Minibinder variants against a Haliotis universal stress protein

The target was the Haliotis protein annotated as universal stress protein in QAH/OAS sulfhydrylase 3'region-like, or possibly one domain of it.

Target sequence: MSDHRTVVISMDGSDCADFAFDWYLEQIRRPHDHVIFVHCPEYNAMFEAVSFGMGEATVEGDMTKMFGKEAKRIKELVNNLAEKLRDTMLSGKVKCVPGSPGEVILKVAEEEHASFIITGRRGVGVLRRTFLGSVSDYVVHHSPIPVLVCCCKHAH

Starting binder: KEKAFEEGLIQLIQIVADSKNFDEIKREIERFVNSQPPELRRQLTPFAEYLFKLFEKLEEERLRNQ

All structures and effects reported here were computed, not measured, and rest on a prediction model's assessment of the interface.

Mutant 1 swapped F to S at binder position 5 and came out far behind the start in the prediction. F5 had only grazed target V50 and M54, yet with serine the model could not place the binder reliably. So light a contact hardly explained the loss, though the ring may also have supported the binder's own fold. The start remained the working design.

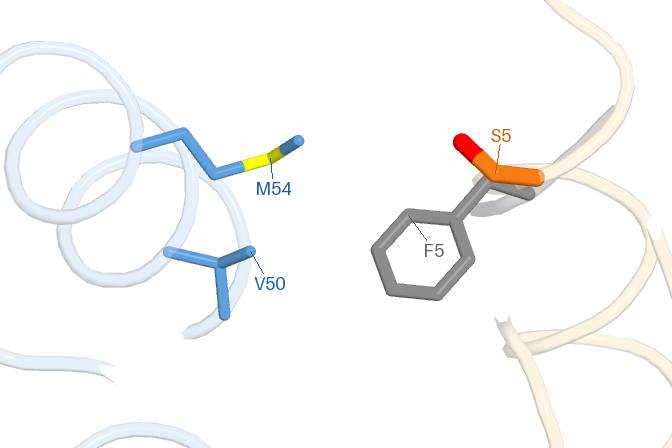
F to S at position 5, overlaid on the earlier pose near target V50 and M54, with the old side chain gray, the new one orange and target residues blue. These views use one predicted model apiece and draw its polar contacts as dashes; a bond that most other predictions lack is treated as absent in the text.

Mutant 2 changed E to L at position 6, and predicted affinity increased. Glutamate on the binder's first helix had rested against target F47, while leucine reached both F47 and V50, plausibly suiting that nonpolar patch. Elsewhere, binder Y50 lost contact with target K65. This became the working design.

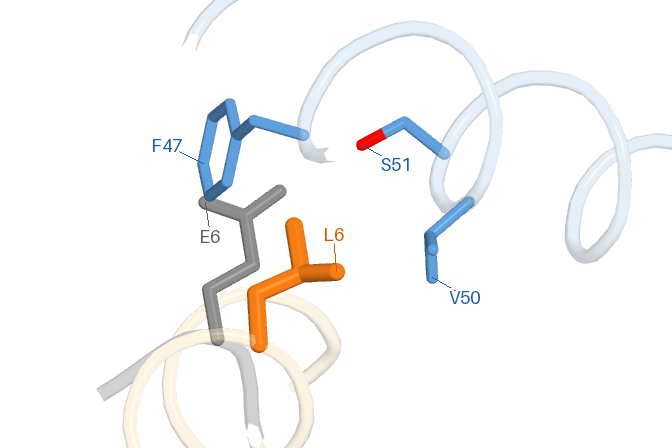
E to L at position 6, with target F47, V50 and S51.

Mutant 3, L to F at position 9, came out behind in the prediction. L9, on the first helix, had touched target F67. Phenylalanine instead met target I74, C96 and P98, with the binder in a different pose, suggesting that the larger ring fitted the original arrangement poorly. The swap was dropped.

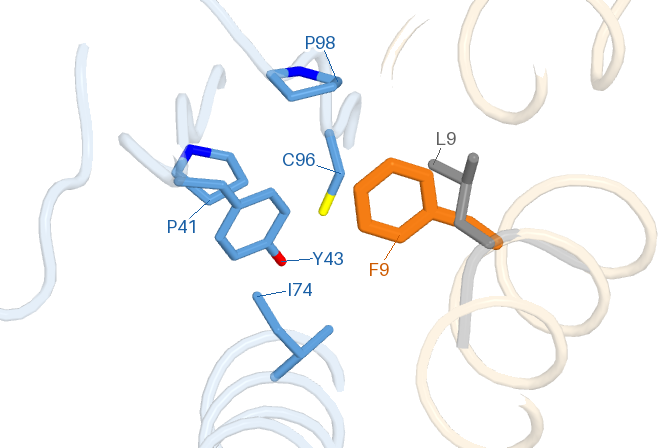
L to F at position 9, with the old binder overlaid on the new pose near target I74, C96 and P98.

Mutant 4 combined L to E at position 6, A to V at position 17 and L to I at position 54. Predicted affinity decreased. Position 6 gave up target V50. V17 kept alanine's contact with target C96, reached V78 and made a backbone hydrogen bond to K75, while position 54 stayed against target G68. Binder L9 and Y50 picked up target F47 and K65, respectively, and binder I13 lost target E70. Added contacts thus did not ensure a gain, and none of the swaps was kept.

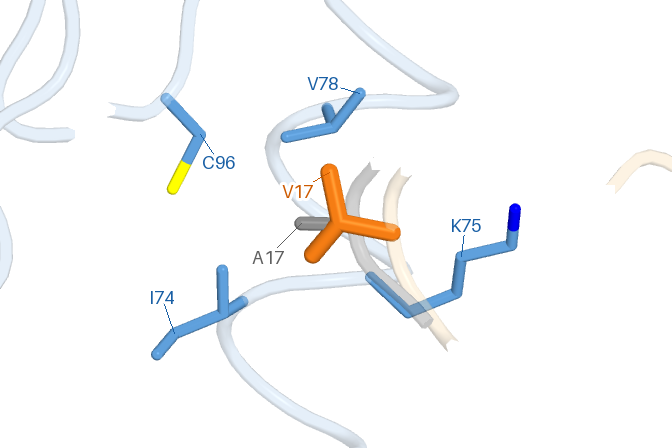
A to V at position 17, with target K75, V78 and C96.

Mutant 5 carried L to I at position 9, A to L at position 17 and F to V at position 55, and fell far behind in the prediction. L9 had lain against target F67, A17 against C96, and F55, on the third helix, against A71 and K75. No dependable pose emerged, so altered branching, added bulk and the lost ring could not be separated as causes. The working design stood.

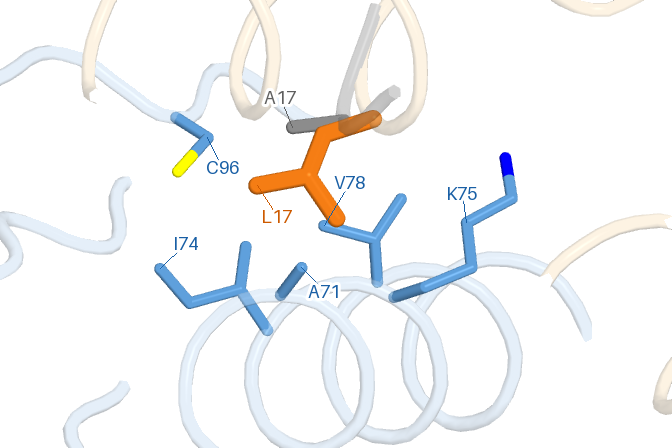
A to L at position 17, overlaid on the earlier pose near target K75, V78 and C96.

In mutant 6, L to I at position 9, I to M at position 13 and F to P at position 47 together decreased predicted affinity sharply. Binder I13 had nestled among target Y43, M46, F67, E70, A71 and I74. Binder F47 had covered target M63, T64 and F67, sharing the last with binder L9. Proline may have distorted the third helix, but the pose was uncertain and the other swaps could have contributed. All were discarded.

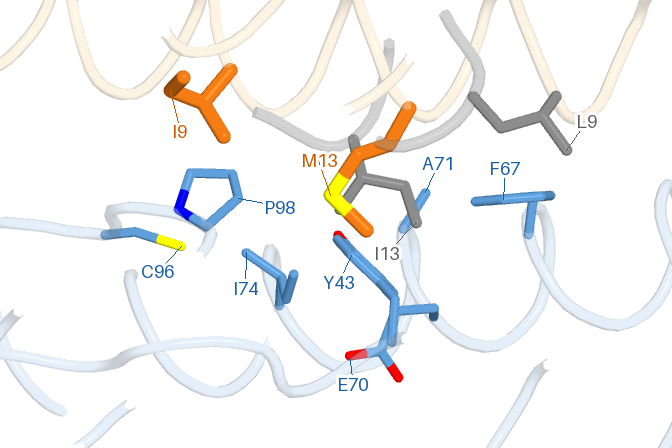
I to M at position 13 and L to I at position 9, with target Y43, F67, A71 and I74.

Mutant 7 swapped F to V at position 5, I to F at position 13 and F to Y at position 55. It came out far behind in the prediction and was set aside. In the working design, F5 lay against target V50, M54 and M63. Less coverage there, crowding at position 13 or a new hydroxyl near target A71 and K75 might each have mattered, but there was no trustworthy pose to check.

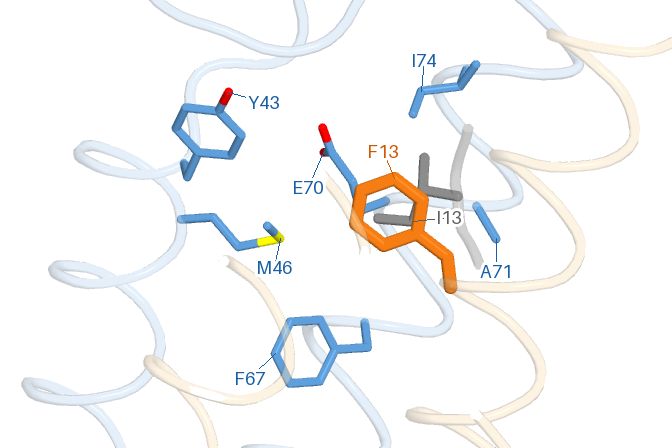
I to F at position 13, with target Y43, M46, F67 and I74.

Mutant 8 brought together A to G at position 17, D to E at position 18 and F to A at position 47, with a large decrease in predicted affinity. A17 had touched target C96, which D18 only brushed. The model found no convincing placement. Glycine tends to loosen helices, and alanine probably could not replace a ring against target F67, though neither effect was isolated. Nothing was carried forward.

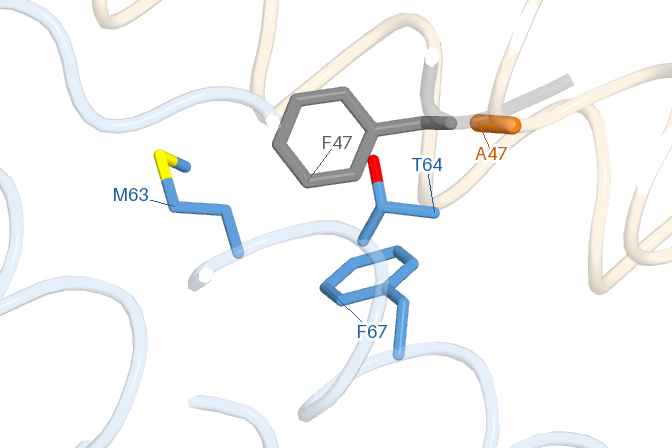
F to A at position 47, with target M63, T64 and F67.

Mutant 9 had L to E at position 6, A to V at position 17 and F to W at position 47. The prediction put it far behind, and it was dropped. Its contacts could not be assigned. The first two swaps had still allowed a defined pose in mutant 4, which hinted, without proving it, that tryptophan was too bulky beside target M63, T64 and F67.

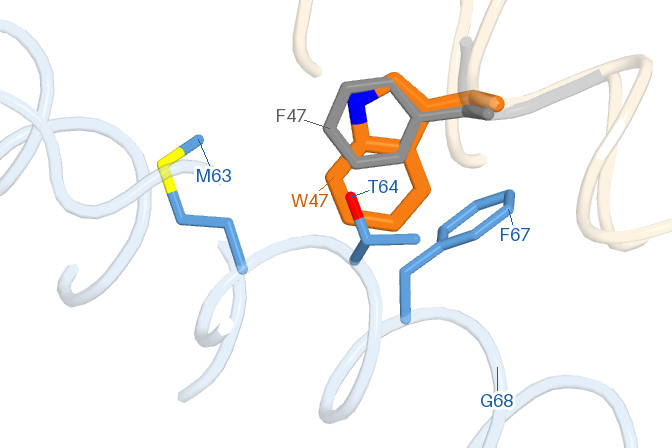
F to W at position 47, overlaid on the earlier pose near target M63, T64, F67 and G68.

Mutant 10 changed L to I at position 9, V to Y at position 16 and F to M at position 47, and predicted affinity decreased steeply. V16 had met target K75 through both packing and a backbone hydrogen bond, while the other two residues had shared target F67. The pose became unreliable, perhaps because these sites needed particular shapes as well as nonpolar surface. The working design was unchanged.

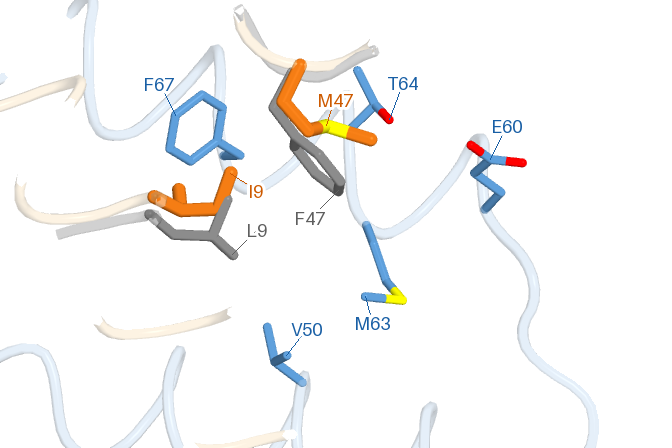
F to M at position 47 and L to I at position 9, overlaid on the earlier pose near target M63, T64 and F67.

Mutant 11, with K to S at position 1, L to E at position 6 and F to H at position 47, came out far behind in the prediction. Position 1 had no consistent target contact before or after. The binder shifted: position 6 left target F47 and V50 for K75 and V78, and H47 lay against target P41, C96, V97 and P98, hydrogen bonding to Y43 and the C96 backbone. These bonds apparently did not make up for the original packing, and the swaps were not kept.

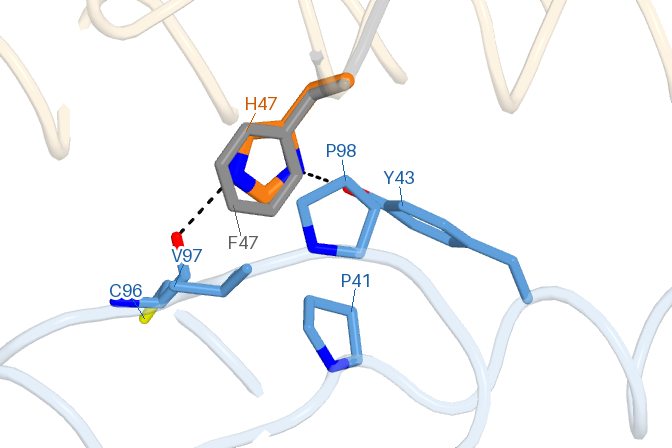
F to H at position 47, with the old binder overlaid on the new pose near target Y43, C96 and P98.

Mutant 12 combined L to F at position 6, L to S at position 9 and F to N at position 47. Predicted affinity decreased greatly, and the model settled on no clear pose. Both L9 and binder F47 had given way to small polar residues, a likely poor match for target F67, although the ring introduced near target F47 and V50 could also have interfered. The mutant was discarded.

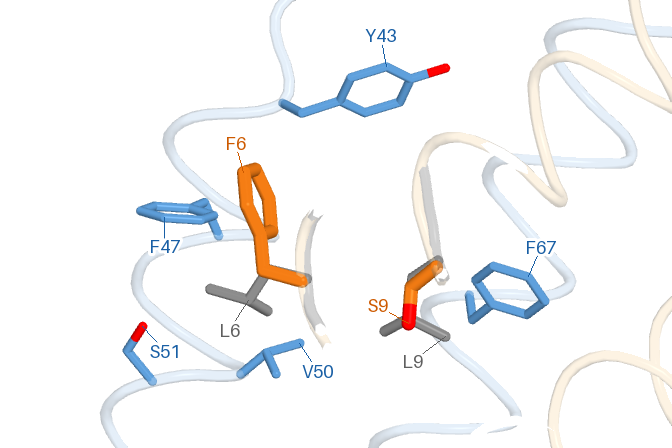
L to F at position 6 and L to S at position 9, overlaid on the earlier pose near target F47, V50 and F67.

Mutant 13 carried E to R at position 2, L to E at position 6 and L to M at position 12, and came out ahead in the prediction. Arginine's long side chain lay against target M54, which E2 had scarcely reached. E6 lost target V50 but kept target F47 and hydrogen bonded to S51. M12 touched target F67, as leucine had. The gain belonged to the set, and suggested that the preference at position 6 depended on its neighbors. This became the working design.

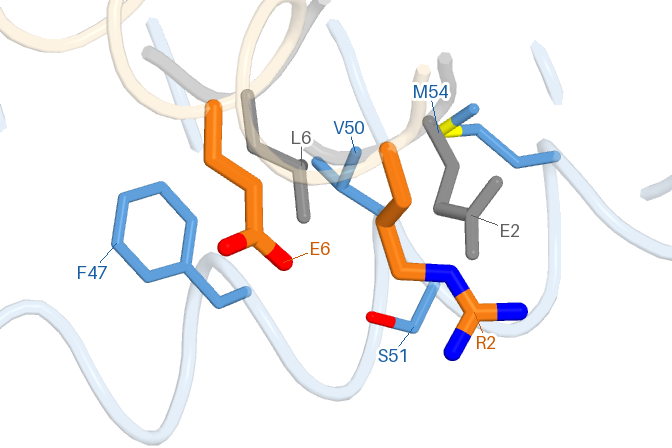
L to E at position 6 and E to R at position 2, with target F47, V50, S51 and M54.

Mutant 14 swapped E to K at position 6, Q to D at position 14 and F to M at position 55, and predicted affinity decreased sharply. E6 had hydrogen bonded to target S51 and Q14 to the target C96 backbone, while F55 had covered target A71 and K75. The charge reversal, the shorter aspartate, which lacks glutamine's amide donor, and the missing ring were all possible causes. No reliable pose remained, and the swaps were dropped.

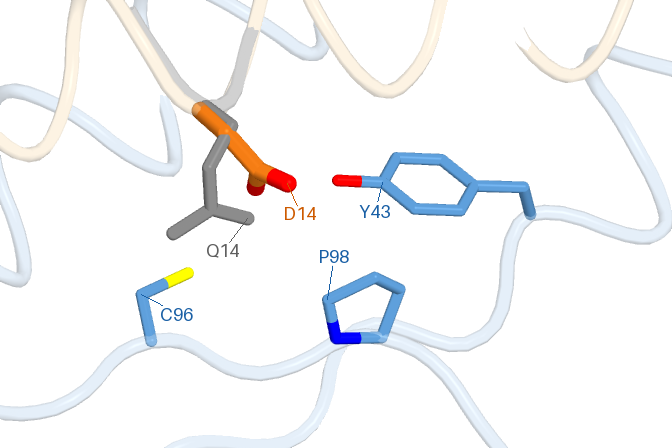
Q to D at position 14, overlaid on the earlier pose near target Y43, C96 and P98.

Mutant 15, I to G at position 13, landed far behind in the prediction. Glycine offered no side chain to the largely nonpolar pocket formed by target Y43, M46, F67, E70, A71 and I74, and the binder's placement became uncertain. Lost packing, perhaps with a less stable helix, was the likely reason. I13 stayed.

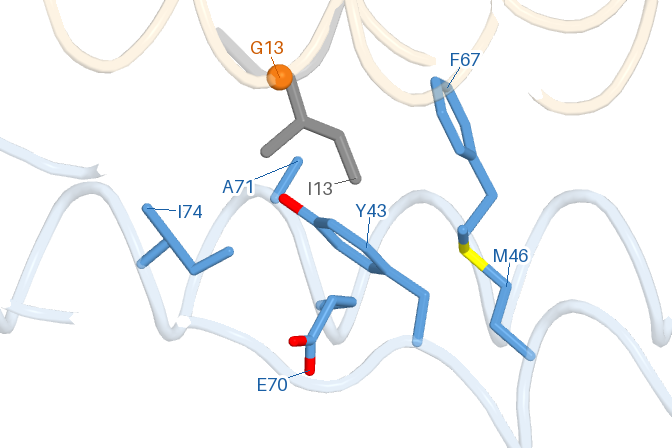
I to G at position 13, overlaid on the earlier pose near target Y43, M46, F67 and I74.

Mutant 16 changed F to N at position 47, giving a large decrease in predicted affinity. Without the ring against target M63, T64 and F67, the model could not dock the binder convincingly. This lone swap showed that the position mattered in itself, probably through phenylalanine's shape and nonpolar surface. Binder F47 was retained.

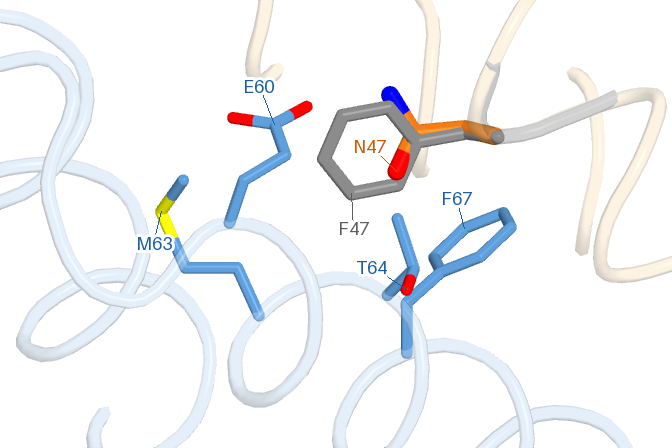
F to N at position 47, overlaid on the earlier pose near target M63, T64 and F67.

Mutant 17, I to V at position 10, came out about level in the prediction. Valine kept isoleucine's contacts with target Y43, F47 and P98, so the extra carbon seemed dispensable. Binder R2 gained a hydrogen bond to target S51 without evident benefit. The working design kept I10.

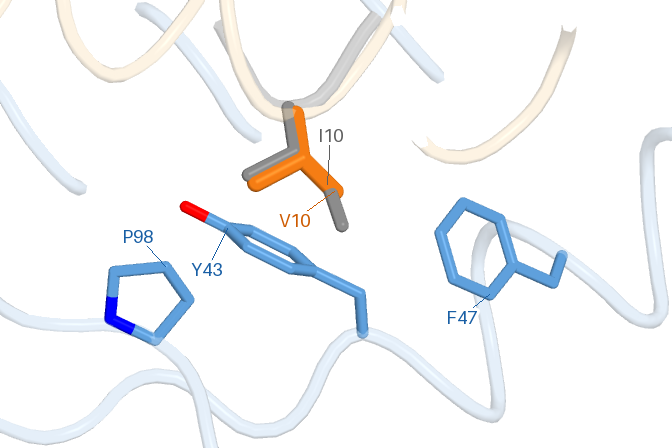
I to V at position 10, with target Y43, F47 and P98.

The best design overall was mutant 13, which differed from the start by E to R at position 2 and L to M at position 12. It came out far ahead of the start in the prediction, with a confidently modelled interface.

Final binder: KRKAFEEGLIQMIQIVADSKNFDEIKREIERFVNSQPPELRRQLTPFAEYLFKLFEKLEEERLRNQ

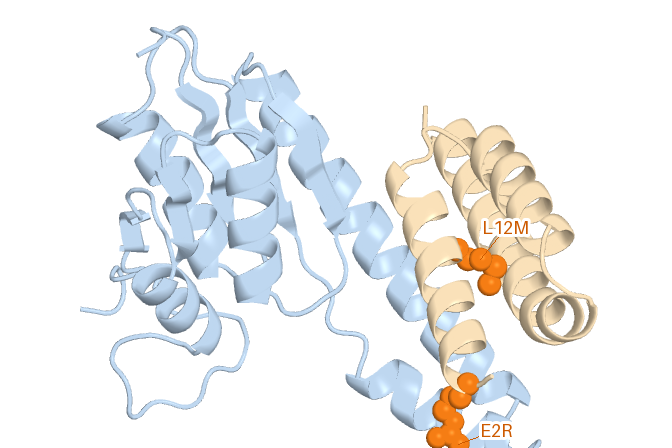
The whole final complex, with the target pale blue, the binder pale orange and the side chains that differ from the start as orange spheres.

The predictions favored a closely fitted nonpolar face around target F67, supplied by binder L9, M12 and I13 on the first helix and F47 and L51 on the third. Single swaps supported keeping phenylalanine at positions 5 and 47, leucine at 9 and isoleucine at 13, while position 10 accepted isoleucine or valine. Near target F47, S51 and M54, leucine was preferred at position 6 in the starting background, but glutamate together with R2 and M12 did better still. The favored design also kept hydrogen bonds from Q14 to the target C96 backbone and from the V16 and S19 backbones to target K75, along with F55 against target A71 and K75, though none of these was tested alone. The predictions argued against small or polar replacements for the nonpolar anchors at positions 5, 13 and 47, and against a ring at position 9. Every mutant that replaced binder F47 came out far behind.